Antibody substitutions against ribosomal protein bS20

The target is small ribosomal subunit protein bS20 from a Nitrospirota bacterium: MAQKKLKRSISGLKRIRQSKKHNLVNTAVKSEIKTLVKKLNSAITTGVKEDIHSSLLKATRALSKASSSGVLHKNTSSRKISRISKSAHKVLSS

The starting antibody Fv, with heavy (HC) and light (LC) chains each numbered sequentially: VH: QVQLVQSGAEVKKPGSSVKVSCKASGGSFSRYEISWVRQAPGQGLEWMGGIYLLQDEINYAQKFQGRVTITADESTSTAYMELSSLRSEDTAVYYCARSIVYFVQITIDVWGKGTTVTVSS VL: QSVLTQPPSVSAAPGQKVTISCSGSSSNFADSDVSWYQQLPGTAPKLLIYDNKERPSGIPDRFSGSKSGTSATLGITGLQTGDEADYYCGTTEDDDDARMVFGGGTKLTVL

Here is the predicted structure of the unmutated complex.
Amino acid sequence: MAQKKLKRSISGLKRIRQSKKHNLVNTAVKSEIKTLVKKLNSAITTGVKEDIHSSLLKATRALSKASSSGVLHKNTSSRKISRISKSAHKVLSS
Amino acid sequence: QVQLVQSGAEVKKPGSSVKVSCKASGGSFSRYEISWVRQAPGQGLEWMGGIYLLQDEINYAQKFQGRVTITADESTSTAYMELSSLRSEDTAVYYCARSIVYFVQITIDVWGKGTTVTVSS
Amino acid sequence: QSVLTQPPSVSAAPGQKVTISCSGSSSNFADSDVSWYQQLPGTAPKLLIYDNKERPSGIPDRFSGSKSGTSATLGITGLQTGDEADYYCGTTEDDDDARMVFGGGTKLTVL
């Protein structure tokens, strides 16, 4: 009984510290995703198919990793992957 | 190089609708992200919505959901914004603008000259 | 609904420096990029700053942008009478949709 109550209290403090740490990590992960998506958009603009494929793969991997690590909700990650894939393939198929 | 040419000024009665056009030139229209922004006299800028042709998506500001319809005709390189159930407070200049969208971040880099819509009895 | 707060007006003399603030209260603002727009009297707006601090081609370096946490700042040095305008910040309203919101605007007067 006492151990359970203390463990919950310690768990609450751990959650607070982890939430602050997660905010810093989340910002870094989101910044990396923005950079990768900007590179993809540049490749789409120039139309170089190899660069589009490579950049799409990198951006998709980063979004998937963000979903599995909890930085992004799965539905959010899936929608963003769908958006960048549609944009890339519209240029790749033209 | 990109230019956006908007349709002319309109005077409308309350309860009617207005449809403003925005013809794009320069670049590939199918890759355009077009936003609509309005500005009432003496007031600030208000984003109404956007059509994102490269992503096949349309998004509306919550305030205008249900009253605004944004469409595009790729064969004429023209975007449209229709606002229904007009009221006097809809009197404003309506801008079309090209947007750049990164990871849902929106930046507007080219603006049309605006279309004045006056709603009066 | 996200609200972006700007001072309604600022003023300074020619040659001086001014800053214009843009504050957002939501956690989404902290993760969002800010753009700045200049609207000269009687004209359409134009892009001044994007991605918090980047200048498009043709914008002189006396215009600068920065962002930290809940606040973004537009800085203008070497003020000229031609800088009298309304200045708007803009950002993404929601992480899930590409939707934009503008600040209320700041009128800059060069005295």

Nothing here is measured; all structures and binding effects are computational predictions.

1. We begin with HC Leu54Arg, HC Glu57Thr and LC Asp96Ala. In the template, our best design so far, Leu54 rests on target Ser87 and Lys90, while Glu57 and Asp96 form salt bridges with target Arg83 and Arg79, respectively. This mutant is thought to be far less able to bind. It has no reliable pose, but losing two acids and adding a base probably suits this positive surface poorly.

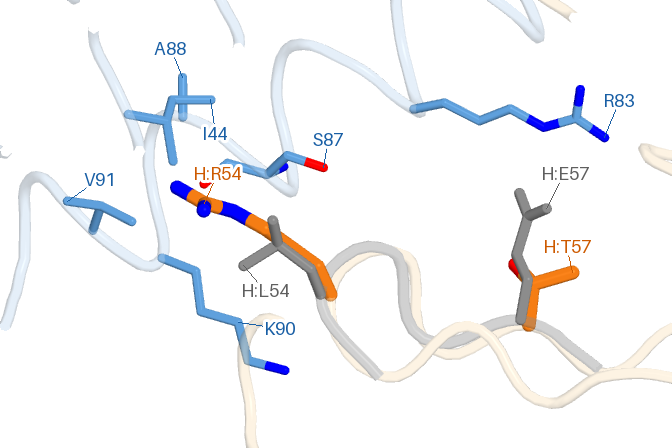
HC Leu54Arg and Glu57Thr on the template's pose near target Arg83, Ser87 and Lys90, with old side chains gray, new ones orange and target residues blue. Each close-up shows one of several predicted models, with close polar atoms joined by dashes; the text counts only contacts that most of the models share.

2. HC Arg31Ser and LC Asp51Ser replace residues that touch target Val91 and pair with target Lys38, respectively. The predicted affinity trails the template's. The pose is uncertain, though short serines would plausibly give up both contacts.

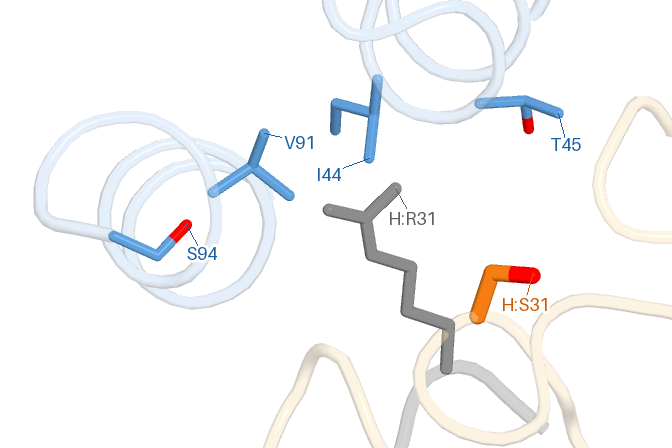
HC Arg31Ser near target Ile44, Thr45 and Val91.

3. HC Asp56Val, LC Asp31Glu and LC Asp96Tyr alter the aspartates paired with target Lys90, Lys30 and Arg79, in that order. Binding-wise, the mutant is predicted to be severely impaired. No dependable pose emerges; again, the loss of two negative charges may matter.

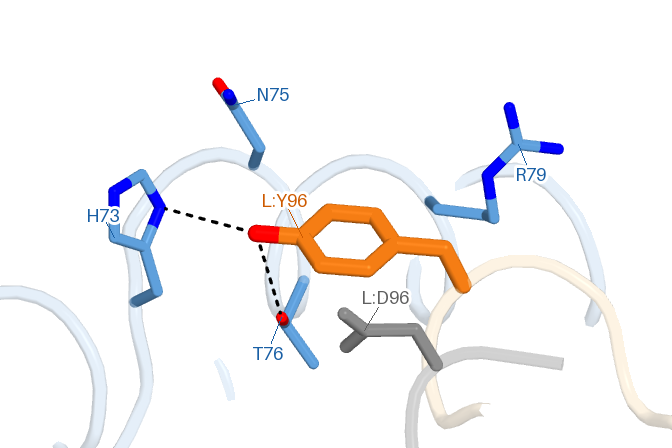
LC Asp96Tyr near target Thr76 and Arg79.

4. HC Asp56Leu with LC Asp31Glu revisits the partners of target Lys90 and Lys30. Relative to the template, predicted binding deteriorates. Without a trustworthy pose, we cannot separate the missing charge from the lengthened acid.

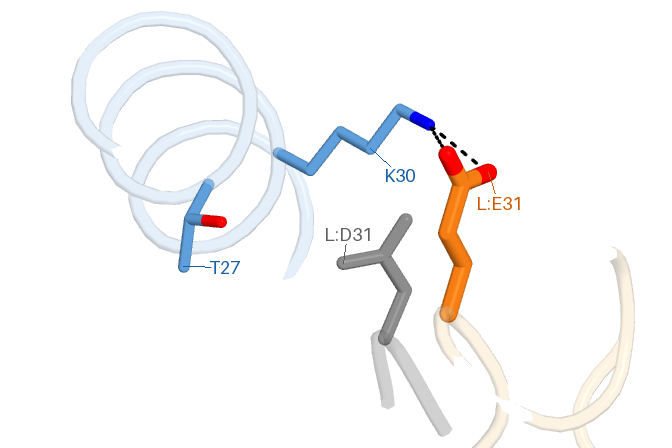
LC Asp31Glu beside target Thr27 and Lys30.

5. Next come HC Val101Asn, HC Val104Ile and LC Ala98Leu, in the third binding loops. Val101 grazes target Asn41; the others make no lasting contact. The mutant is expected to bind better and becomes the template. Asn101 still only grazes, but Ile104 reaches target Lys34 and Leu98 reaches target Arg83. Lysine and arginine have hydrocarbon stems, and covering them may help, though no substitution is tested alone.

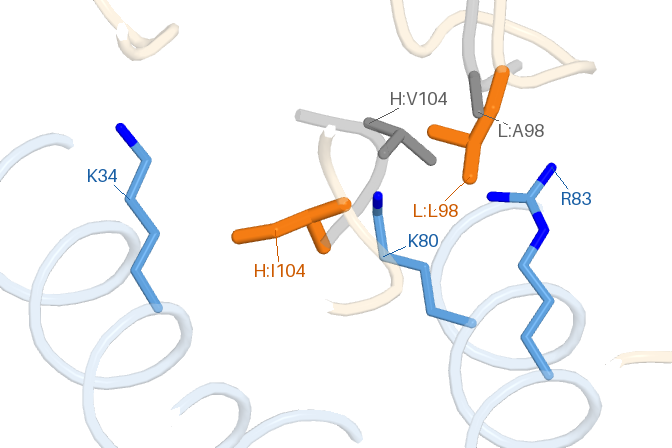
HC Val104Ile and LC Ala98Leu with target Lys34, Lys80 and Arg83.

6. HC Gln55Thr changes a second-loop residue lying against target Arg83. Its computed affinity exceeds the template's, so we carry it forward. Thr55 sits on target Lys86 and Ser87, while HC Tyr52 gains Ser87 and HC Leu54 gains Val91. The compact side chain seems to reseat the loop on the helix, outweighing lost bonds from HC Leu53 and Asp56 to target Lys90.

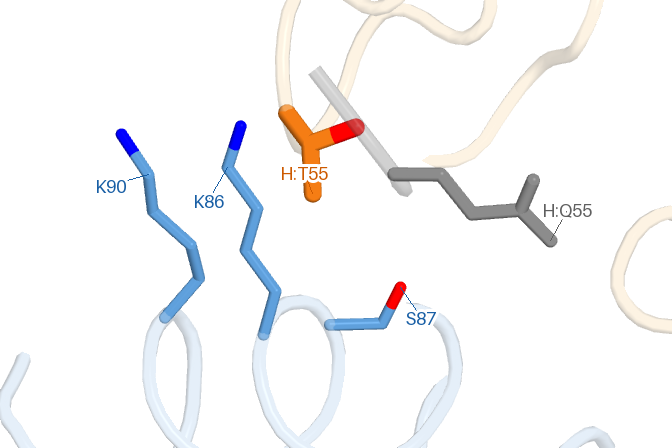
HC Gln55Thr near target Lys86, Ser87 and Lys90, with the old binder laid onto the new pose.

7. HC Arg31Pro and LC Asp33Glu change a hydrogen-bond donor to target Ile44's backbone and a partner of target Lys34. Modelled binding is essentially unchanged, and we keep the template. Pro31 nestles against Ile44 and Thr45, while Glu33 switches to Lys38. These look like roughly even trades.

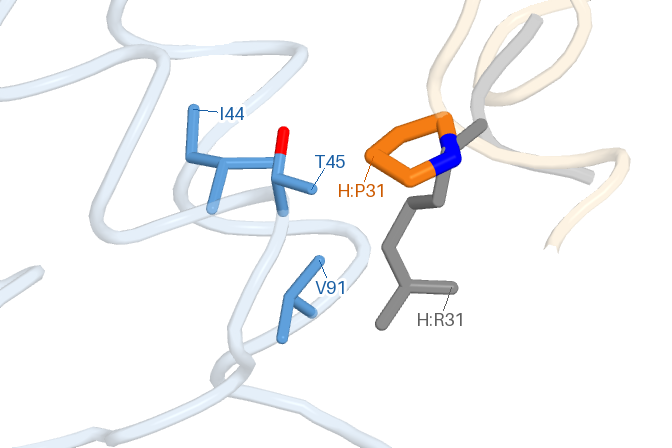
HC Arg31Pro with target Ile44, Thr45 and Val91.

8. LC Ala30Gly and LC Asp33Trp replace a residue without stable contact and that same partner of target Lys34. Predicted binding improves, giving us a new template. Trp33 lies against Lys34 and Gly30 brushes target Thr27. LC Asp31 gains a hydrogen bond to Thr27, and HC Tyr102's backbone gains one to target Asn41. A broad ring may suit the lysine stem, although glycine's flexibility could also contribute.

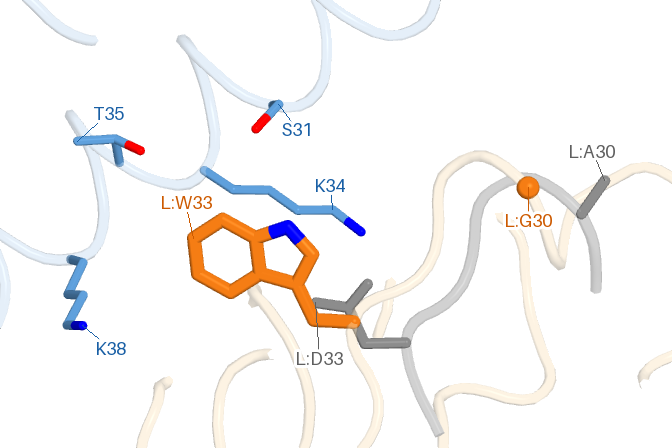
LC Asp33Trp and Ala30Gly near target Ser31, Lys34 and Lys38.

9. HC Tyr52Gln replaces a residue hydrogen-bonded to target Ser87. This mutant is thought to be less able to bind. Gln52 finds no consistent partner. Glutamine can form hydrogen bonds too, so tyrosine's reach and rigidity probably count.

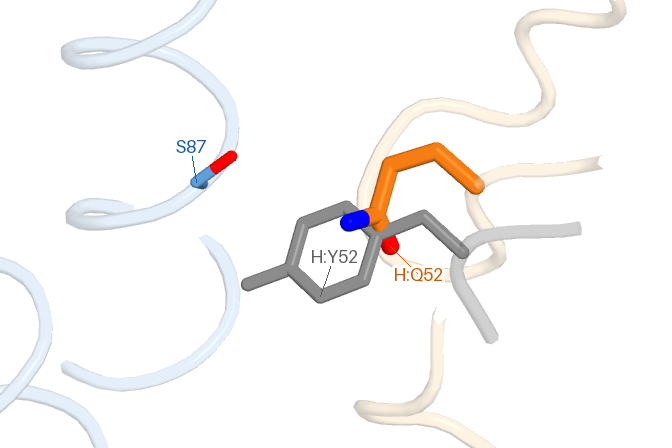
HC Tyr52Gln beside target Ser87.

10. HC Ile104Trp and LC Trp33Asn change two residues covering target Lys34; Ile104 also touches Val37 and Lys38. The predicted affinity falls far short of the template's. The binder shifts, with Trp104 meeting target Lys30, Ile33, Lys34 and Leu72, and Asn33 hydrogen-bonding to Lys34. Tryptophan may be too bulky at 104, and asparagine too small to cover the lysine.

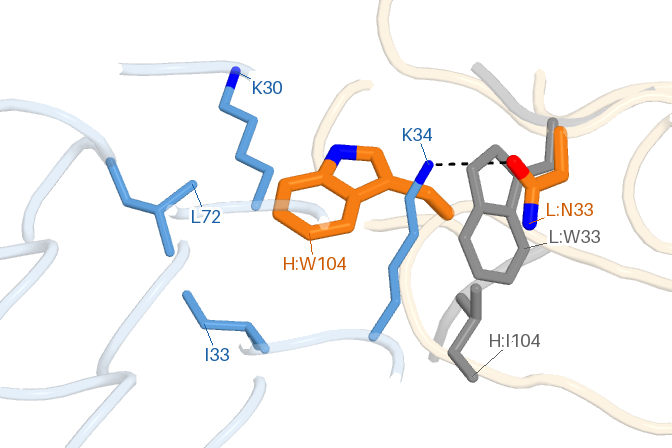
HC Ile104Trp and LC Trp33Asn near target Lys30, Ile33, Lys34 and Leu72, with the old binder laid onto the new pose.

11. Now we combine HC Phe103Ile, LC Ser32Ala and LC Tyr50Pro. Phe103 rests on target Arg83 and Ile84, while Ser32 and framework Tyr50 skim Lys34 and Lys38, respectively. Binding is predicted to be greatly impaired. Ile103 keeps Ile84 but trades Arg83 for Val37 and Asn41, and both LC positions lose touch. Losing the ring may hurt, as may proline's constraint on the framework.

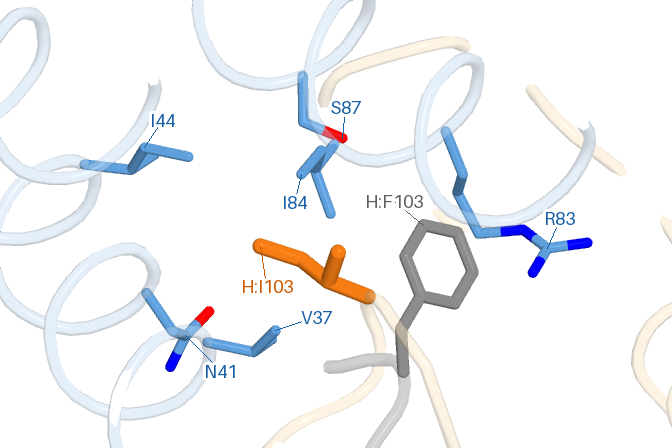
HC Phe103Ile among target Val37, Asn41, Arg83 and Ile84.

12. HC Thr55Gln and LC Trp33Asp restore starting residues, alongside HC Ile104Thr. In the template, Thr55 touches target Lys86 and Ser87, and the other two cover Lys34. Modelled binding deteriorates sharply. The pose moves: Gln55 returns to Arg83, Asp33 pairs with Lys34, and Thr104 merely brushes Lys80. The recovered salt bridge apparently cannot make up for the lost packing.

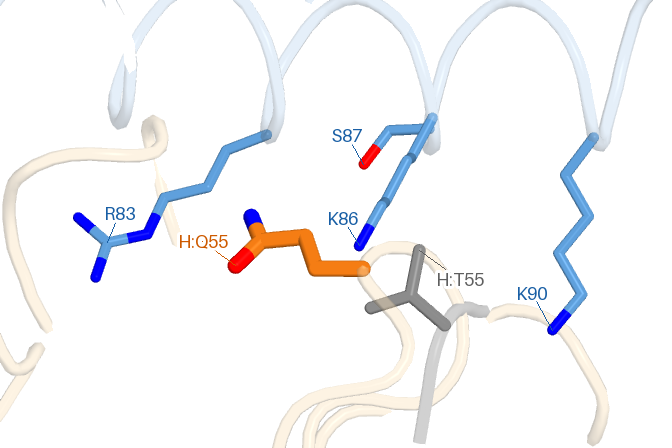
HC Thr55Gln near target Arg83, Lys86 and Ser87.

13. LC Asp51His changes the second-loop acid paired with target Lys38. The mutant is expected to be much less able to bind. His51 still touches and hydrogen-bonds to Lys38, but the salt bridge is gone. Since this substitution stands alone, it suggests that the negative charge itself matters.

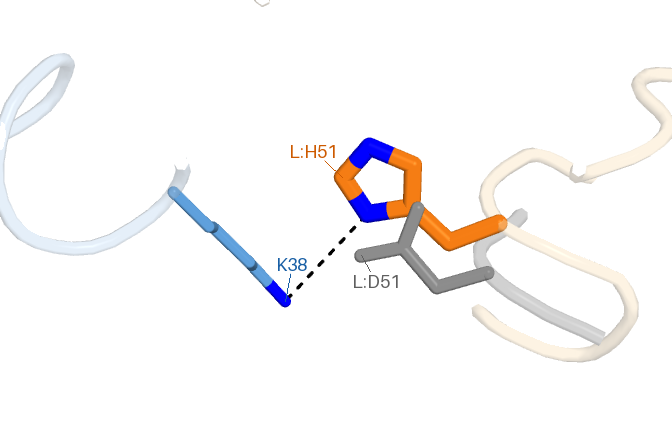
LC Asp51His beside target Lys38.

14. HC Glu57Leu, HC Tyr102Ser and LC Asp31Glu alter residues bonded to target Arg83, Asn41, and both Thr27 and Lys30, respectively. The computed affinity trails the template's by a wide margin. Leu57 touches Arg83 without pairing charges, Ser102 loses contact, and Glu31 keeps its Lys30 salt bridge but loses the Thr27 hydrogen bond. Any of these could contribute.

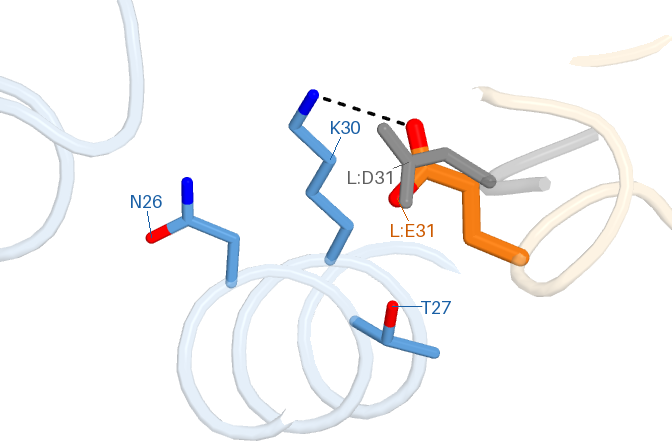
LC Asp31Glu with target Asn26, Thr27 and Lys30.

15. HC Tyr102Glu and LC Asp51Gly change the partners of target Asn41 and Lys38, respectively. Binding-wise, the prediction is heavy impairment. The binder shifts, Gly51 has no firm contact, and Glu102 only skims Lys38 and Asn41. An acid placed nearby does not seem to replace the original pairing.

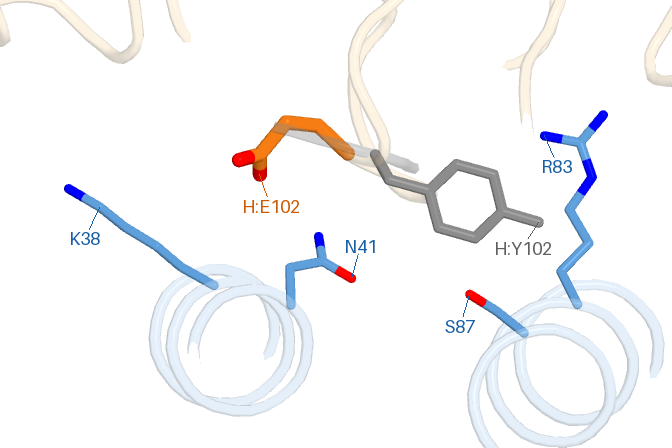
HC Tyr102Glu near target Lys38 and Asn41.

16. LC Asp96Gly replaces a third-loop acid bridging target Arg79 and Arg83. Relative to the template, predicted binding deteriorates steeply. Gly96 offers only a backbone hydrogen bond to Arg79, neighboring acids change partners, and LC Leu98 leaves Arg83. The aspartate probably anchors the loop, which glycine may also loosen.

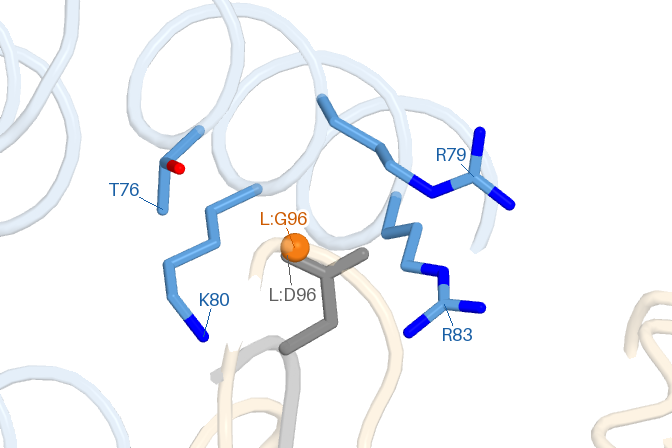
LC Asp96Gly with target Arg79, Lys80 and Arg83.

17. HC Tyr52Thr, Thr55Lys and Phe103Trp change contacts with target Ser87, with Lys86 and Ser87, and with Arg83 and Ile84, in that order. This mutant is thought to be far less able to bind. Thr52 loses contact, Lys55 reaches Arg83 and Ser87, and Trp103 spreads across Val37, Leu63, Lys80 and Ile84. Tyrosine's loss, added positive charge and extra bulk could each be responsible.

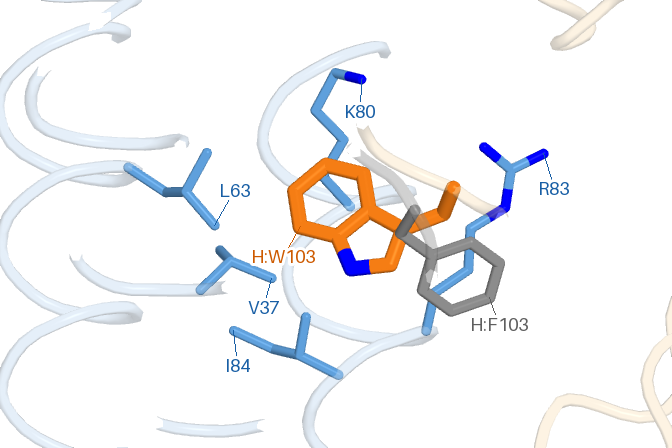
HC Phe103Trp among target Val37, Leu63, Lys80 and Ile84.

18. HC Leu54Lys and LC Ser32Tyr replace a leucine spanning target Ser87, Lys90 and Val91 and a serine skimming Lys34. The predicted affinity lies far below the template's. Lys54 retains only Ser87, and Tyr32 still just skims Lys34. As with the earlier arginine, a positive charge at 54 may be unwelcome beside Lys90.

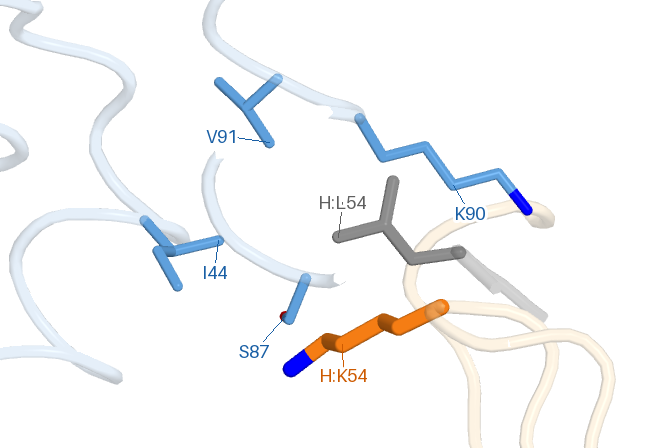
HC Leu54Lys near target Ser87, Lys90 and Val91.

Our best design is mutant 8, carrying HC Gln55Thr, Val101Asn and Val104Ile with LC Ala30Gly, Asp33Trp and Ala98Leu. It is predicted to bind far better than the start, with moderate confidence in its interface: VH: QVQLVQSGAEVKKPGSSVKVSCKASGGSFSRYEISWVRQAPGQGLEWMGGIYLLTDEINYAQKFQGRVTITADESTSTAYMELSSLRSEDTAVYYCARSINYFIQITIDVWGKGTTVTVSS VL: QSVLTQPPSVSAAPGQKVTISCSGSSSNFGDSWVSWYQQLPGTAPKLLIYDNKERPSGIPDRFSGSKSGTSATLGITGLQTGDEADYYCGTTEDDDDLRMVFGGGTKLTVL

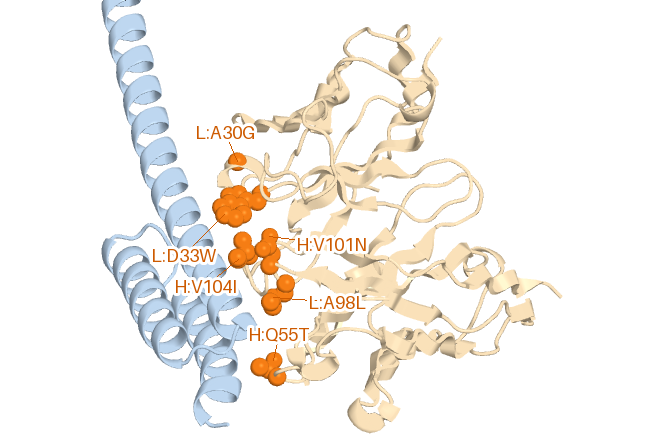
The final complex, with the target pale blue, the binder pale orange and side chains differing from the start as orange spheres.

So what does this target want? The predictions favor well-placed acids against its basic helices: LC Asp51 for Lys38 and LC Asp96 for Arg79 and Arg83 have the clearest support. LC Asp31, LC Asp97 and HC Glu57 add pairings with Lys30, Lys80 and Arg83.

They also favor fitted nonpolar surfaces, on evidence from combined substitutions: HC Ile104 and LC Trp33 over target Lys34, HC Phe103 and LC Leu98 against Arg83, and HC Leu54 across Lys90 and Val91. Around target Ser87, they prefer a compact threonine at HC 55 and a hydrogen-bonding tyrosine at HC 52, while HC Tyr102's backbone holds Asn41.

The models suggest avoiding removal of the anchoring acids and, more tentatively, positive charges at HC 54 or 55, tryptophan at HC 103 or 104, and lengthening LC Asp31.